# Reshaping a nanobody against a sulfur carrier protein

Our target is the sulfur carrier subunit of molybdopterin synthase from Planctomycetota, possibly a single domain of it. The site we are looking at spans several strands, their neighbouring loops and a little of a helix.

Here is the target: MIRVEFYGIARARAGVAQVDIEAATLGAAVNLLGQKFPDLASECFQGQQLRSGYLANINGQQFTTDASHQLLDGDNLLILSADAGG

And here is the starting nanobody: EVQLQASGGGFVQPGGSLRLSCAASGSTSITGIVGWFRQAPGKEREFVSAITDGSDPKSYYADSVKGRFTISRDNSKNTVYLQMNSLRAEDTATYYCAPLVELVRHPDDDYWGQGTQVTVSS

Predicted complex (target, then binder):
Amino acid sequence: MIRVEFYGIARARAGVAQVDIEAATLGAAVNLLGQKFPDLASECFQGQQLRSGYLANINGQQFTTDASHQLLDGDNLLILSADAGG
Amino acid sequence: EVQLQASGGGFVQPGGSLRLSCAASGSTSITGIVGWFRQAPGKEREFVSAITDGSDPKSYYADSVKGRFTISRDNSKNTVYLQMNSLRAEDTATYYCAPLVELVRHPDDDYWGQGTQVTVSS
Repeated sequence: MIRVEFYGIARARAGVAQVDIEAATLGAAVNLLGQKFPDLASECFQGQQLRSGYLANINGQQFTTDASHQLLDGDNLLILSADAGG
Repeated sequence: EVQLQASGGGFVQPGGSLRLSCAASGSTSITGIVGWFRQAPGKEREFVSAITDGSDPKSYYADSVKGRFTISRDNSKNTVYLQMNSLRAEDTATYYCAPLVELVRHPDDDYWGQGTQVTVSS
């Protein structure tokens, strides 16, 4: 079970602050979230990936956009409007 | 658990600058990723910027602030800074800082503290 937390635009489009899902990878999580929240998908996702301008953070410890990034039971996934800075 | 205190807010004219500070109380070290968030009345709390820990930290910015805001970290002062330049009315908000791991440990809104108010107005 993965806890997903939404911030900013993603929270507005999801309509909830958080949700629990079962997913083994970031891409699987994005796919499930897009099915559950169509407005979130149209704004923040493309396929199994986050659109440019959005990042995932795992457990407050690692930013990633890699759809194959493994998720483990008990992980927290933060969805943020963010890009890497220069 | 670690709670950080945001400070340095104020009133500024459009185009002006402010520097916010984010510090732990006492001698507690700031470790891990530190993020800045902001919330204007009637809007969702949004991500502003984050900086990673270590000898080669990486910085992240929301599109709305990229190029205008700069996050930095001074480990000798145990403080993270947010330099805000070219401020606009839409930057008006209460600004909060936190280690991202503490947001995970406190998923409700009870971690954030009072924040620091930034008001951009002519």

We number sequentially along each chain, without an antibody scheme. Every structure and outcome you will meet is a computed prediction, and none has been measured in a lab.

At the start, the binder's framework lays Phe37 against target Tyr7, Phe47 against target Leu80 and Ala82, and Tyr60 against target Leu55, Phe63 and Ala84. Its CDR loops gather around target Gly60 and Phe63. Each variant is built on the running best and compared with it.

## V101E and L103I

We begin in CDR3, where Val101 rests on target Gly60 and Leu103 grazes target Glu5 and Tyr7. With V101E and L103I, predicted target binding is enhanced, and this becomes the running best.

Glu101 keeps the old contact, and also meets and hydrogen-bonds to target Gln61. Ile103 stays at the fringe. It is tempting to credit the hydrogen bond, but this pair cannot tell us which replacement matters.

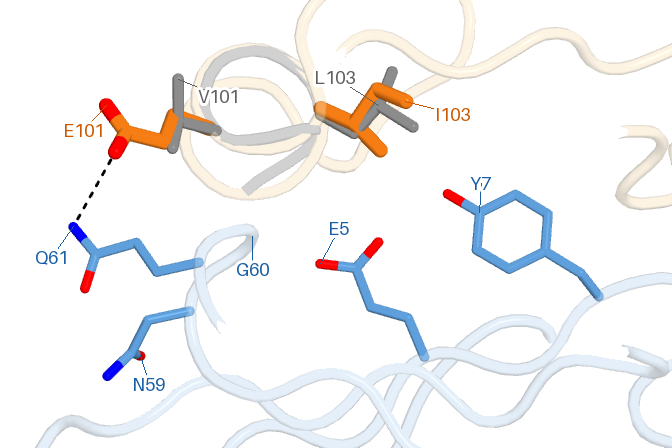
V101E and L103I, with old side chains gray, new ones orange, and target residues including Glu5, Tyr7, Gly60 and Gln61 blue. Dashes in these pictures mark polar contacts in a single prediction; the description keeps to bonds found in a majority of the models.

## L100F

Next door, binder Leu100 sits against target Gly60 and Phe63. The modelled interaction of the L100F variant loses strength against the running best.

The ring keeps those partners and also reaches target Asn57, Leu78 and Leu80. So touching more need not mean fitting better, and a broad, rigid ring may suit this space less well than leucine.

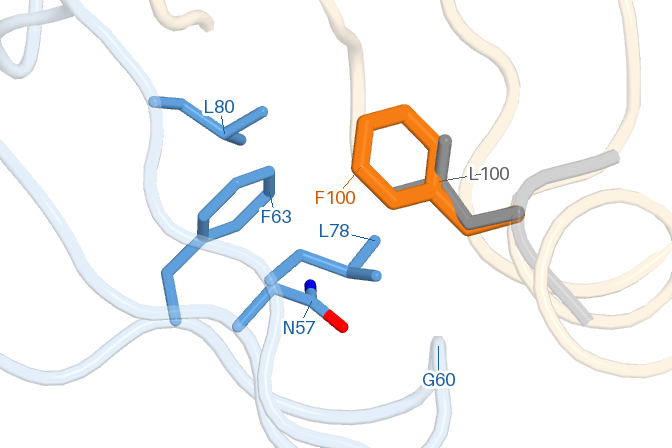
L100F among target Asn57, Gly60, Phe63, Leu78 and Leu80.

## V104R

Val104, also in CDR3, nestles against target Asn59, Asn76 and Leu78. Honestly, the V104R variant looks like a step backward in the prediction.

Arginine gives up that patch and only brushes target Glu5. A long, charged side chain probably cannot settle where compact valine does.

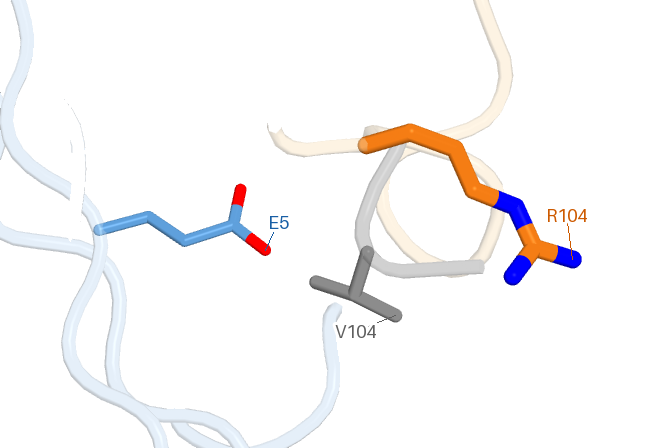
V104R near target Glu5, with the old binder laid onto the new pose.

## I33P

Over in CDR1, Ile33 leans on target Gln61 and Phe63. As a variant of the running best, I33P is predicted to be about equally effective, and we keep isoleucine.

Proline holds on to target Gln61 while binder Thr52 picks up target Phe63, which may make up for the lost contact.

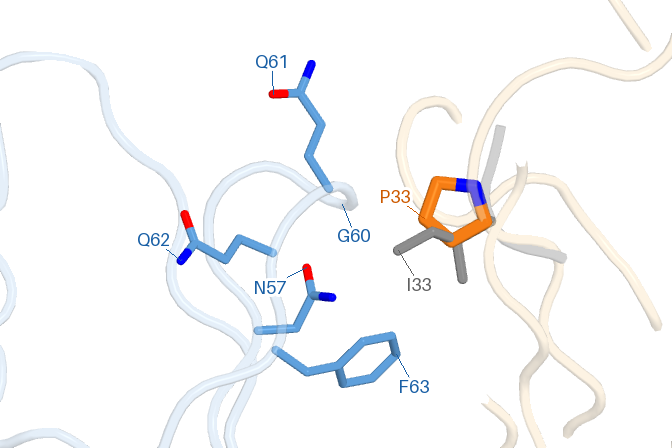
I33P beside target Gln61, Gln62 and Phe63.

## L100H

Now histidine replaces binder Leu100, the neighbour of target Gly60 and Phe63. The L100H variant is expected to bind far less avidly than the running best.

Histidine finds no lasting contact, and the binder adopts a different pose. A polar ring is probably a poor substitute at this hydrophobic spot.

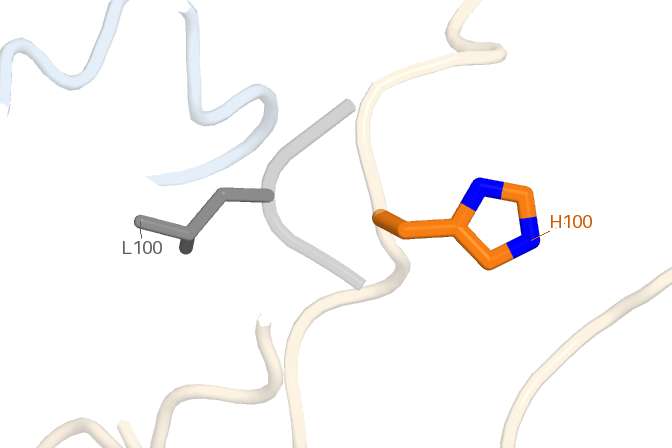
L100H, with the old binder laid onto the new pose and no target residue close enough to draw.

## A50L and L100I

Ala50 in CDR2 and Leu100 in CDR3 both touch target Phe63, and the leucine also meets target Gly60. If A50L and L100I are applied, predicted binding goes down sharply.

No reliable pose emerges. Added bulk and altered branching might crowd that target ring, though we cannot separate their effects.

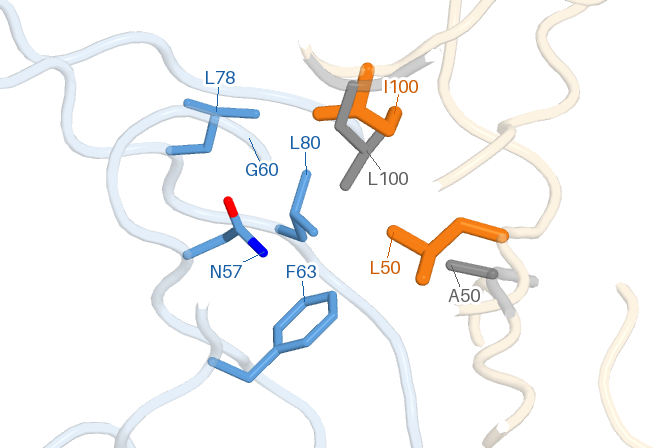
A50L and L100I with target Gly60, Phe63, Leu78 and Leu80.

## D109F

Further along CDR3, Asp109 makes only glancing contact with target Arg11. With D109F, computed target binding is diminished.

Phenylalanine has no stable partner, and the pose shifts. Perhaps the negative charge helps near that arginine even without close contact, since charges attract at a distance.

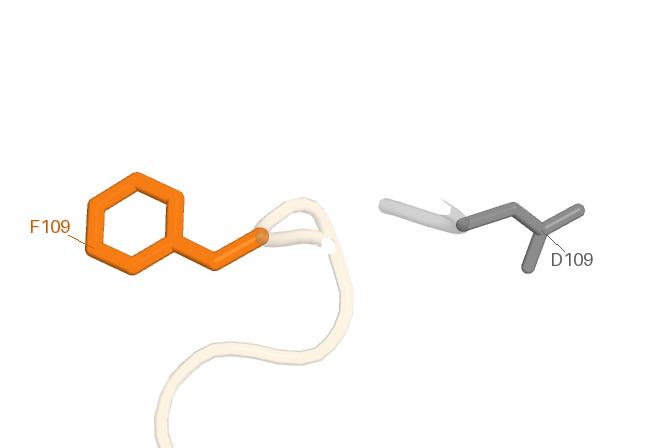
D109F, with the old binder laid onto the new pose and no target residue within drawing range.

## I33N and V104Q

Here both replacements bring in amides. Binder Ile33 touches target Gln61 and Phe63, and binder Val104 touches target Asn59, Asn76 and Leu78. With I33N and V104Q, the predicted interaction loses strength against the running best.

Asn33 hydrogen-bonds to the backbone of target Gly60 and Gln61, but neither it nor binder Ala50 now rests on target Phe63. Gln104 keeps the target asparagines and loses Leu78. Together, the new polar bonds seem not to repay the lost hydrophobic contact.

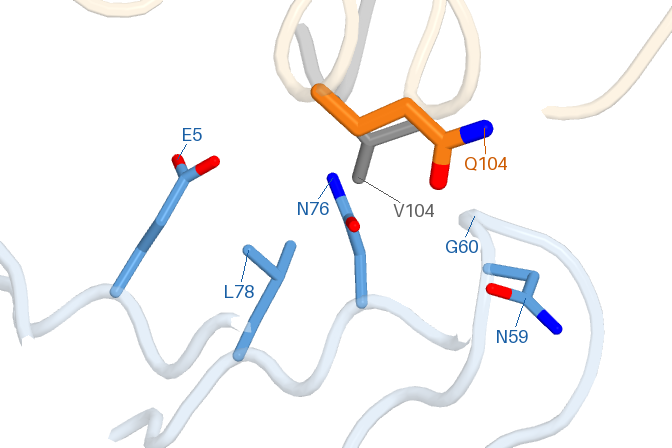
V104Q beside target Asn59, Asn76 and Leu78.

## L100Q and E101W

Binder Leu100 covers target Gly60 and Phe63, while Glu101 meets target Gly60 and hydrogen-bonds to Gln61. Frankly, the modelled variant with L100Q and E101W looks like a long step backward.

The binder cannot be placed with confidence. Losing leucine is a plausible cause, given the other variants there, but bulky tryptophan may contribute.

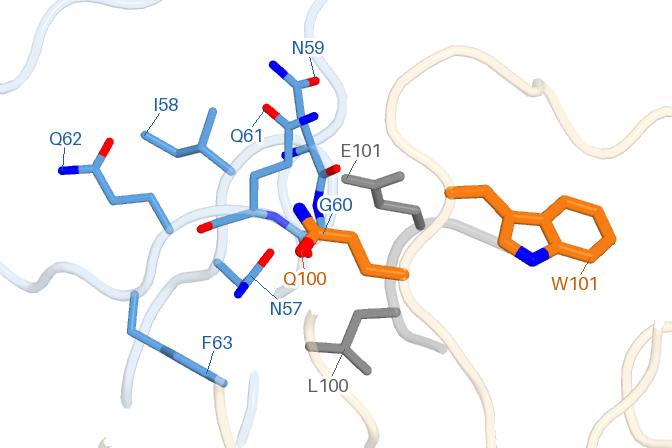
L100Q and E101W laid onto the earlier design's pose, near target Gly60, Gln61 and Phe63.

## S59Q

In CDR2, Ser59 makes a backbone-to-backbone hydrogen bond with target Gly85. S59Q is computed to be about as effective a binder as the running best, so serine stays.

Glutamine makes the same bond. That makes sense, because a main-chain interaction can be fairly indifferent to the side chain.

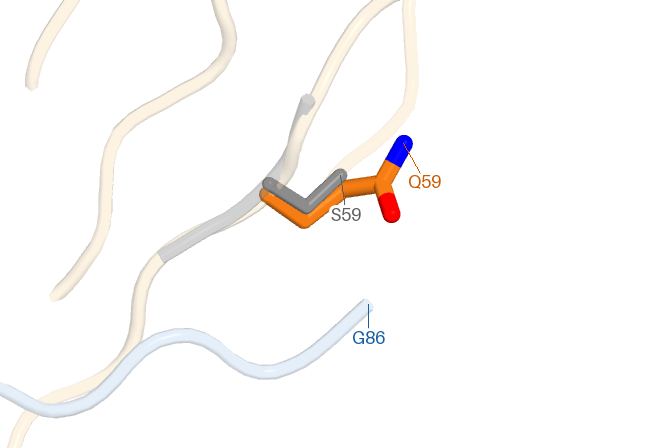
S59Q near target Gly86.

## V104D

This replacement puts an acid at binder Val104, which lies against target Asn59, Asn76 and Leu78. We expect the V104D variant to bind much less avidly than the running best.

There is no trustworthy pose to inspect. Since either charge fares poorly here, the cost may lie in drawing a charged group out of water beside the target's leucine.

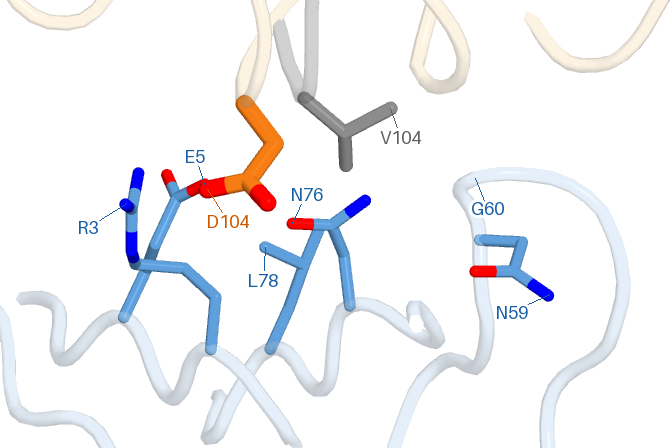
V104D laid onto the earlier design's pose, near target Asn59, Asn76 and Leu78.

## L100T and E101H

Binder Leu100 and Glu101 share target Gly60, and reach target Phe63 and Gln61 respectively. Apply L100T and E101H, and modelled binding falls steeply.

The pose is too uncertain to read. Threonine is shorter and more polar than leucine and may leave the target's ring poorly covered, but this pair isolates neither replacement.

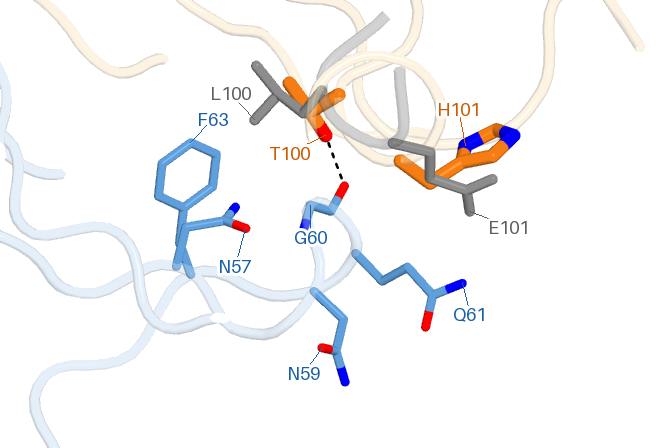
L100T and E101H with target Gly60, Gln61 and Phe63.

## S59R and D108T

Binder Ser59 has its backbone bond to target Gly85, while Asp108 in CDR3 has no consistent partner. With S59R and D108T, predicted target binding is greatly enhanced, and both enter the running best.

Arg59 keeps the backbone bond. Thr108 now lies against target Glu5, Ala17 and Gln18, hydrogen-bonding to that glutamine. Removing a negative charge may let the loop approach the target's glutamate. The contacts point toward threonine, although we cannot exclude a contribution from arginine.

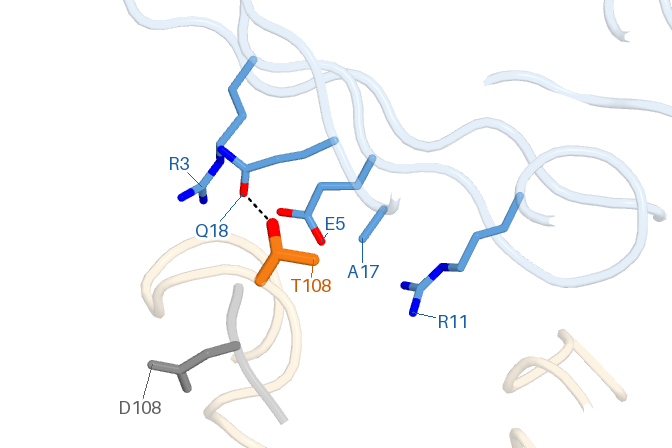
D108T beside target Glu5, Ala17 and Gln18.

## A50T and V104G

Binder Ala50 touches target Phe63, and binder Val104 rests on target Asn59, Asn76 and Leu78. With A50T and V104G, the computed interaction loses a great deal of strength against the running best.

We get no dependable pose. Glycine leaves no side chain to cover the target's leucine, and threonine might crowd the target's ring, so either or both could be responsible.

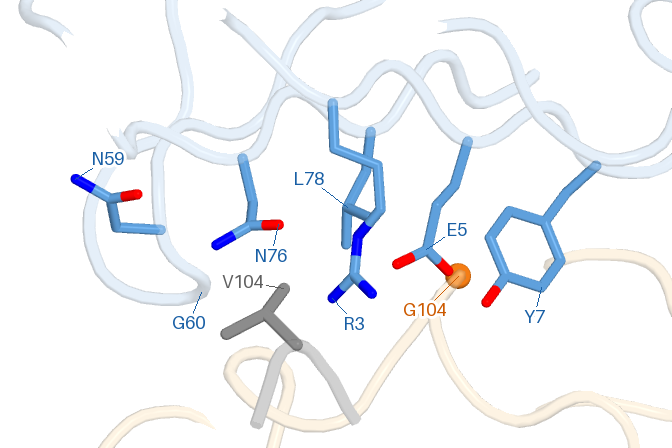
V104G laid onto the earlier design's pose, near target Asn59, Asn76 and Leu78.

## L100V

Now we shorten binder Leu100, still against target Gly60 and Phe63. Honestly, the L100V variant looks like a big step backward in the prediction.

Valine reaches only the glycine. Elsewhere, binder Glu44 trades contact with target Gly8 and Ala12 for a salt bridge to Arg11, and binder Tyr61 no longer rests on target Gly85. Being hydrophobic is apparently not enough, and leucine's reach may help seat the whole binder.

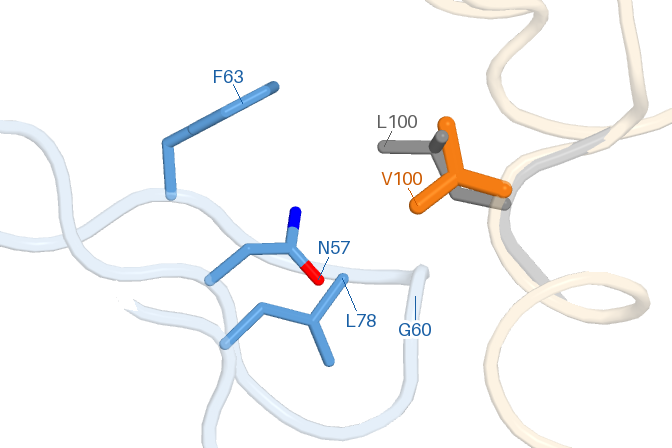
L100V among target Asn57, Gly60, Phe63 and Leu78.

## I103L

This replacement restores the original leucine at binder Ile103, which only skims target Glu5 and Tyr7. As a variant of the running best, I103L is a weaker predicted binder.

Leucine skims the same residues, so the contacts do not explain the difference. The result does suggest that isoleucine contributed to our first variant's gain.

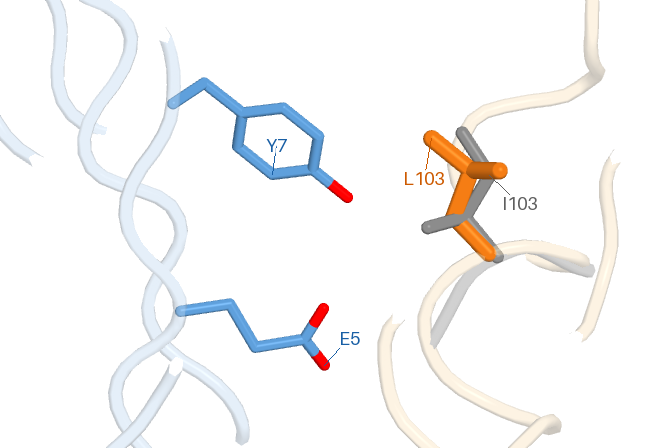
I103L near target Glu5 and Tyr7.

## E101N and P107Y

Binder Glu101 engages target Gly60 and Gln61, while Pro107 in CDR3 just grazes target Arg3. With E101N and P107Y, the variant is predicted to bind far less avidly than the running best.

Asn101 merely brushes target Asn59 and Gly60, as Tyr107 does target Arg3, Glu5 and Gln18. Binder Thr108 loses target Glu5 and Ala17, and binder Glu44 loses target Gly8. Proline may have held the loop in shape, but the two effects are entangled.

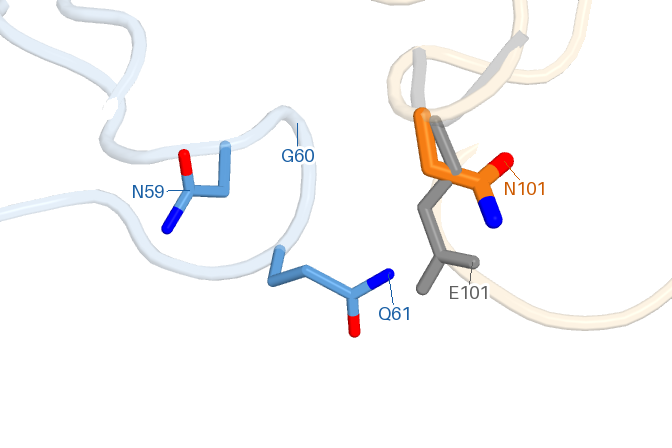
E101N beside target Asn59, Gly60 and Gln61.

## A50G

Binder Ala50 sets its methyl group against target Phe63. If A50G is applied, predicted binding goes up, and glycine joins the running best.

Glycine itself makes no steady contact, so the contacts offer no direct explanation. Possibly the freed space lets neighbouring side chains settle around the target's ring.

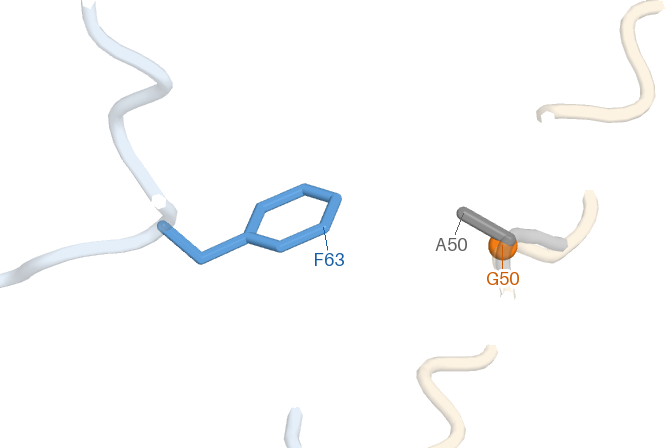
A50G beside target Phe63.

## E101H

Binder Glu101 lies against target Gly60 and Gln61, hydrogen-bonding to the latter. With E101H alone, modelled target binding is roughly preserved, and we keep glutamate.

Histidine only brushes target Asn59 and Gly60, so the hydrogen bond seems dispensable. That also makes L100T the likelier culprit in the earlier pair.

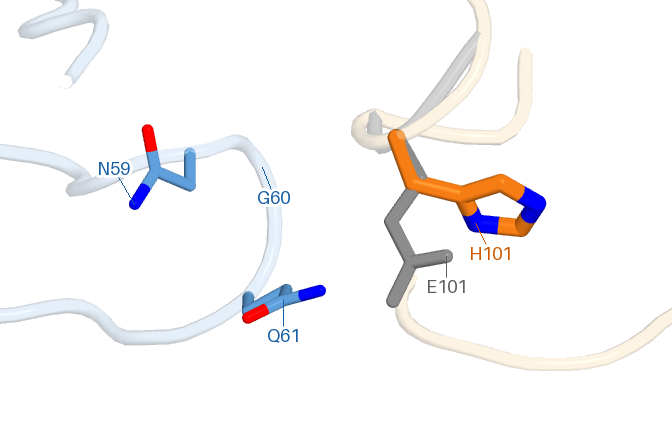
E101H near target Asn59, Gly60 and Gln61.

## What this target wants from a binder

The overall best carries A50G, S59R, V101E, L103I and D108T. It is predicted to bind far better than the start, with a confidently modelled interface.

Here is its sequence: EVQLQASGGGFVQPGGSLRLSCAASGSTSITGIVGWFRQAPGKEREFVSGITDGSDPKRYYADSVKGRFTISRDNSKNTVYLQMNSLRAEDTATYYCAPLEEIVRHPTDDYWGQGTQVTVSS

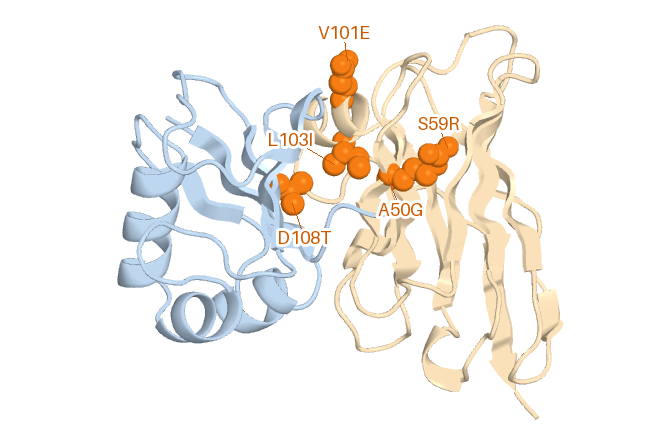
The whole final complex, with the target pale blue, the binder pale orange and side chains that differ from the start as orange spheres.

The predictions favor a binder fitted closely around target Phe63, using Ile33, Phe47, Tyr60 and Leu100, with tiny glycine at position 50. Binder Phe37 covers target Tyr7, and the backbones of binder Arg45, Arg59 and Tyr61 bond to target Gly8, Gly85 and Asp83, although no variant tests the framework positions.

In CDR3, they favor leucine at 100, isoleucine at 103 and compact, uncharged valine at 104. They also favor Thr108, seen only together with Arg59, and Asp109, which ends up in a salt bridge with target Arg11. Binder positions 33, 59 and 101 allow some variety.

What they disfavor on the binder is a ring or a shorter side chain at 100, either charge at 104, and phenylalanine in place of the acid at 109. Against this target, a good fit appears to matter more than extra contacts.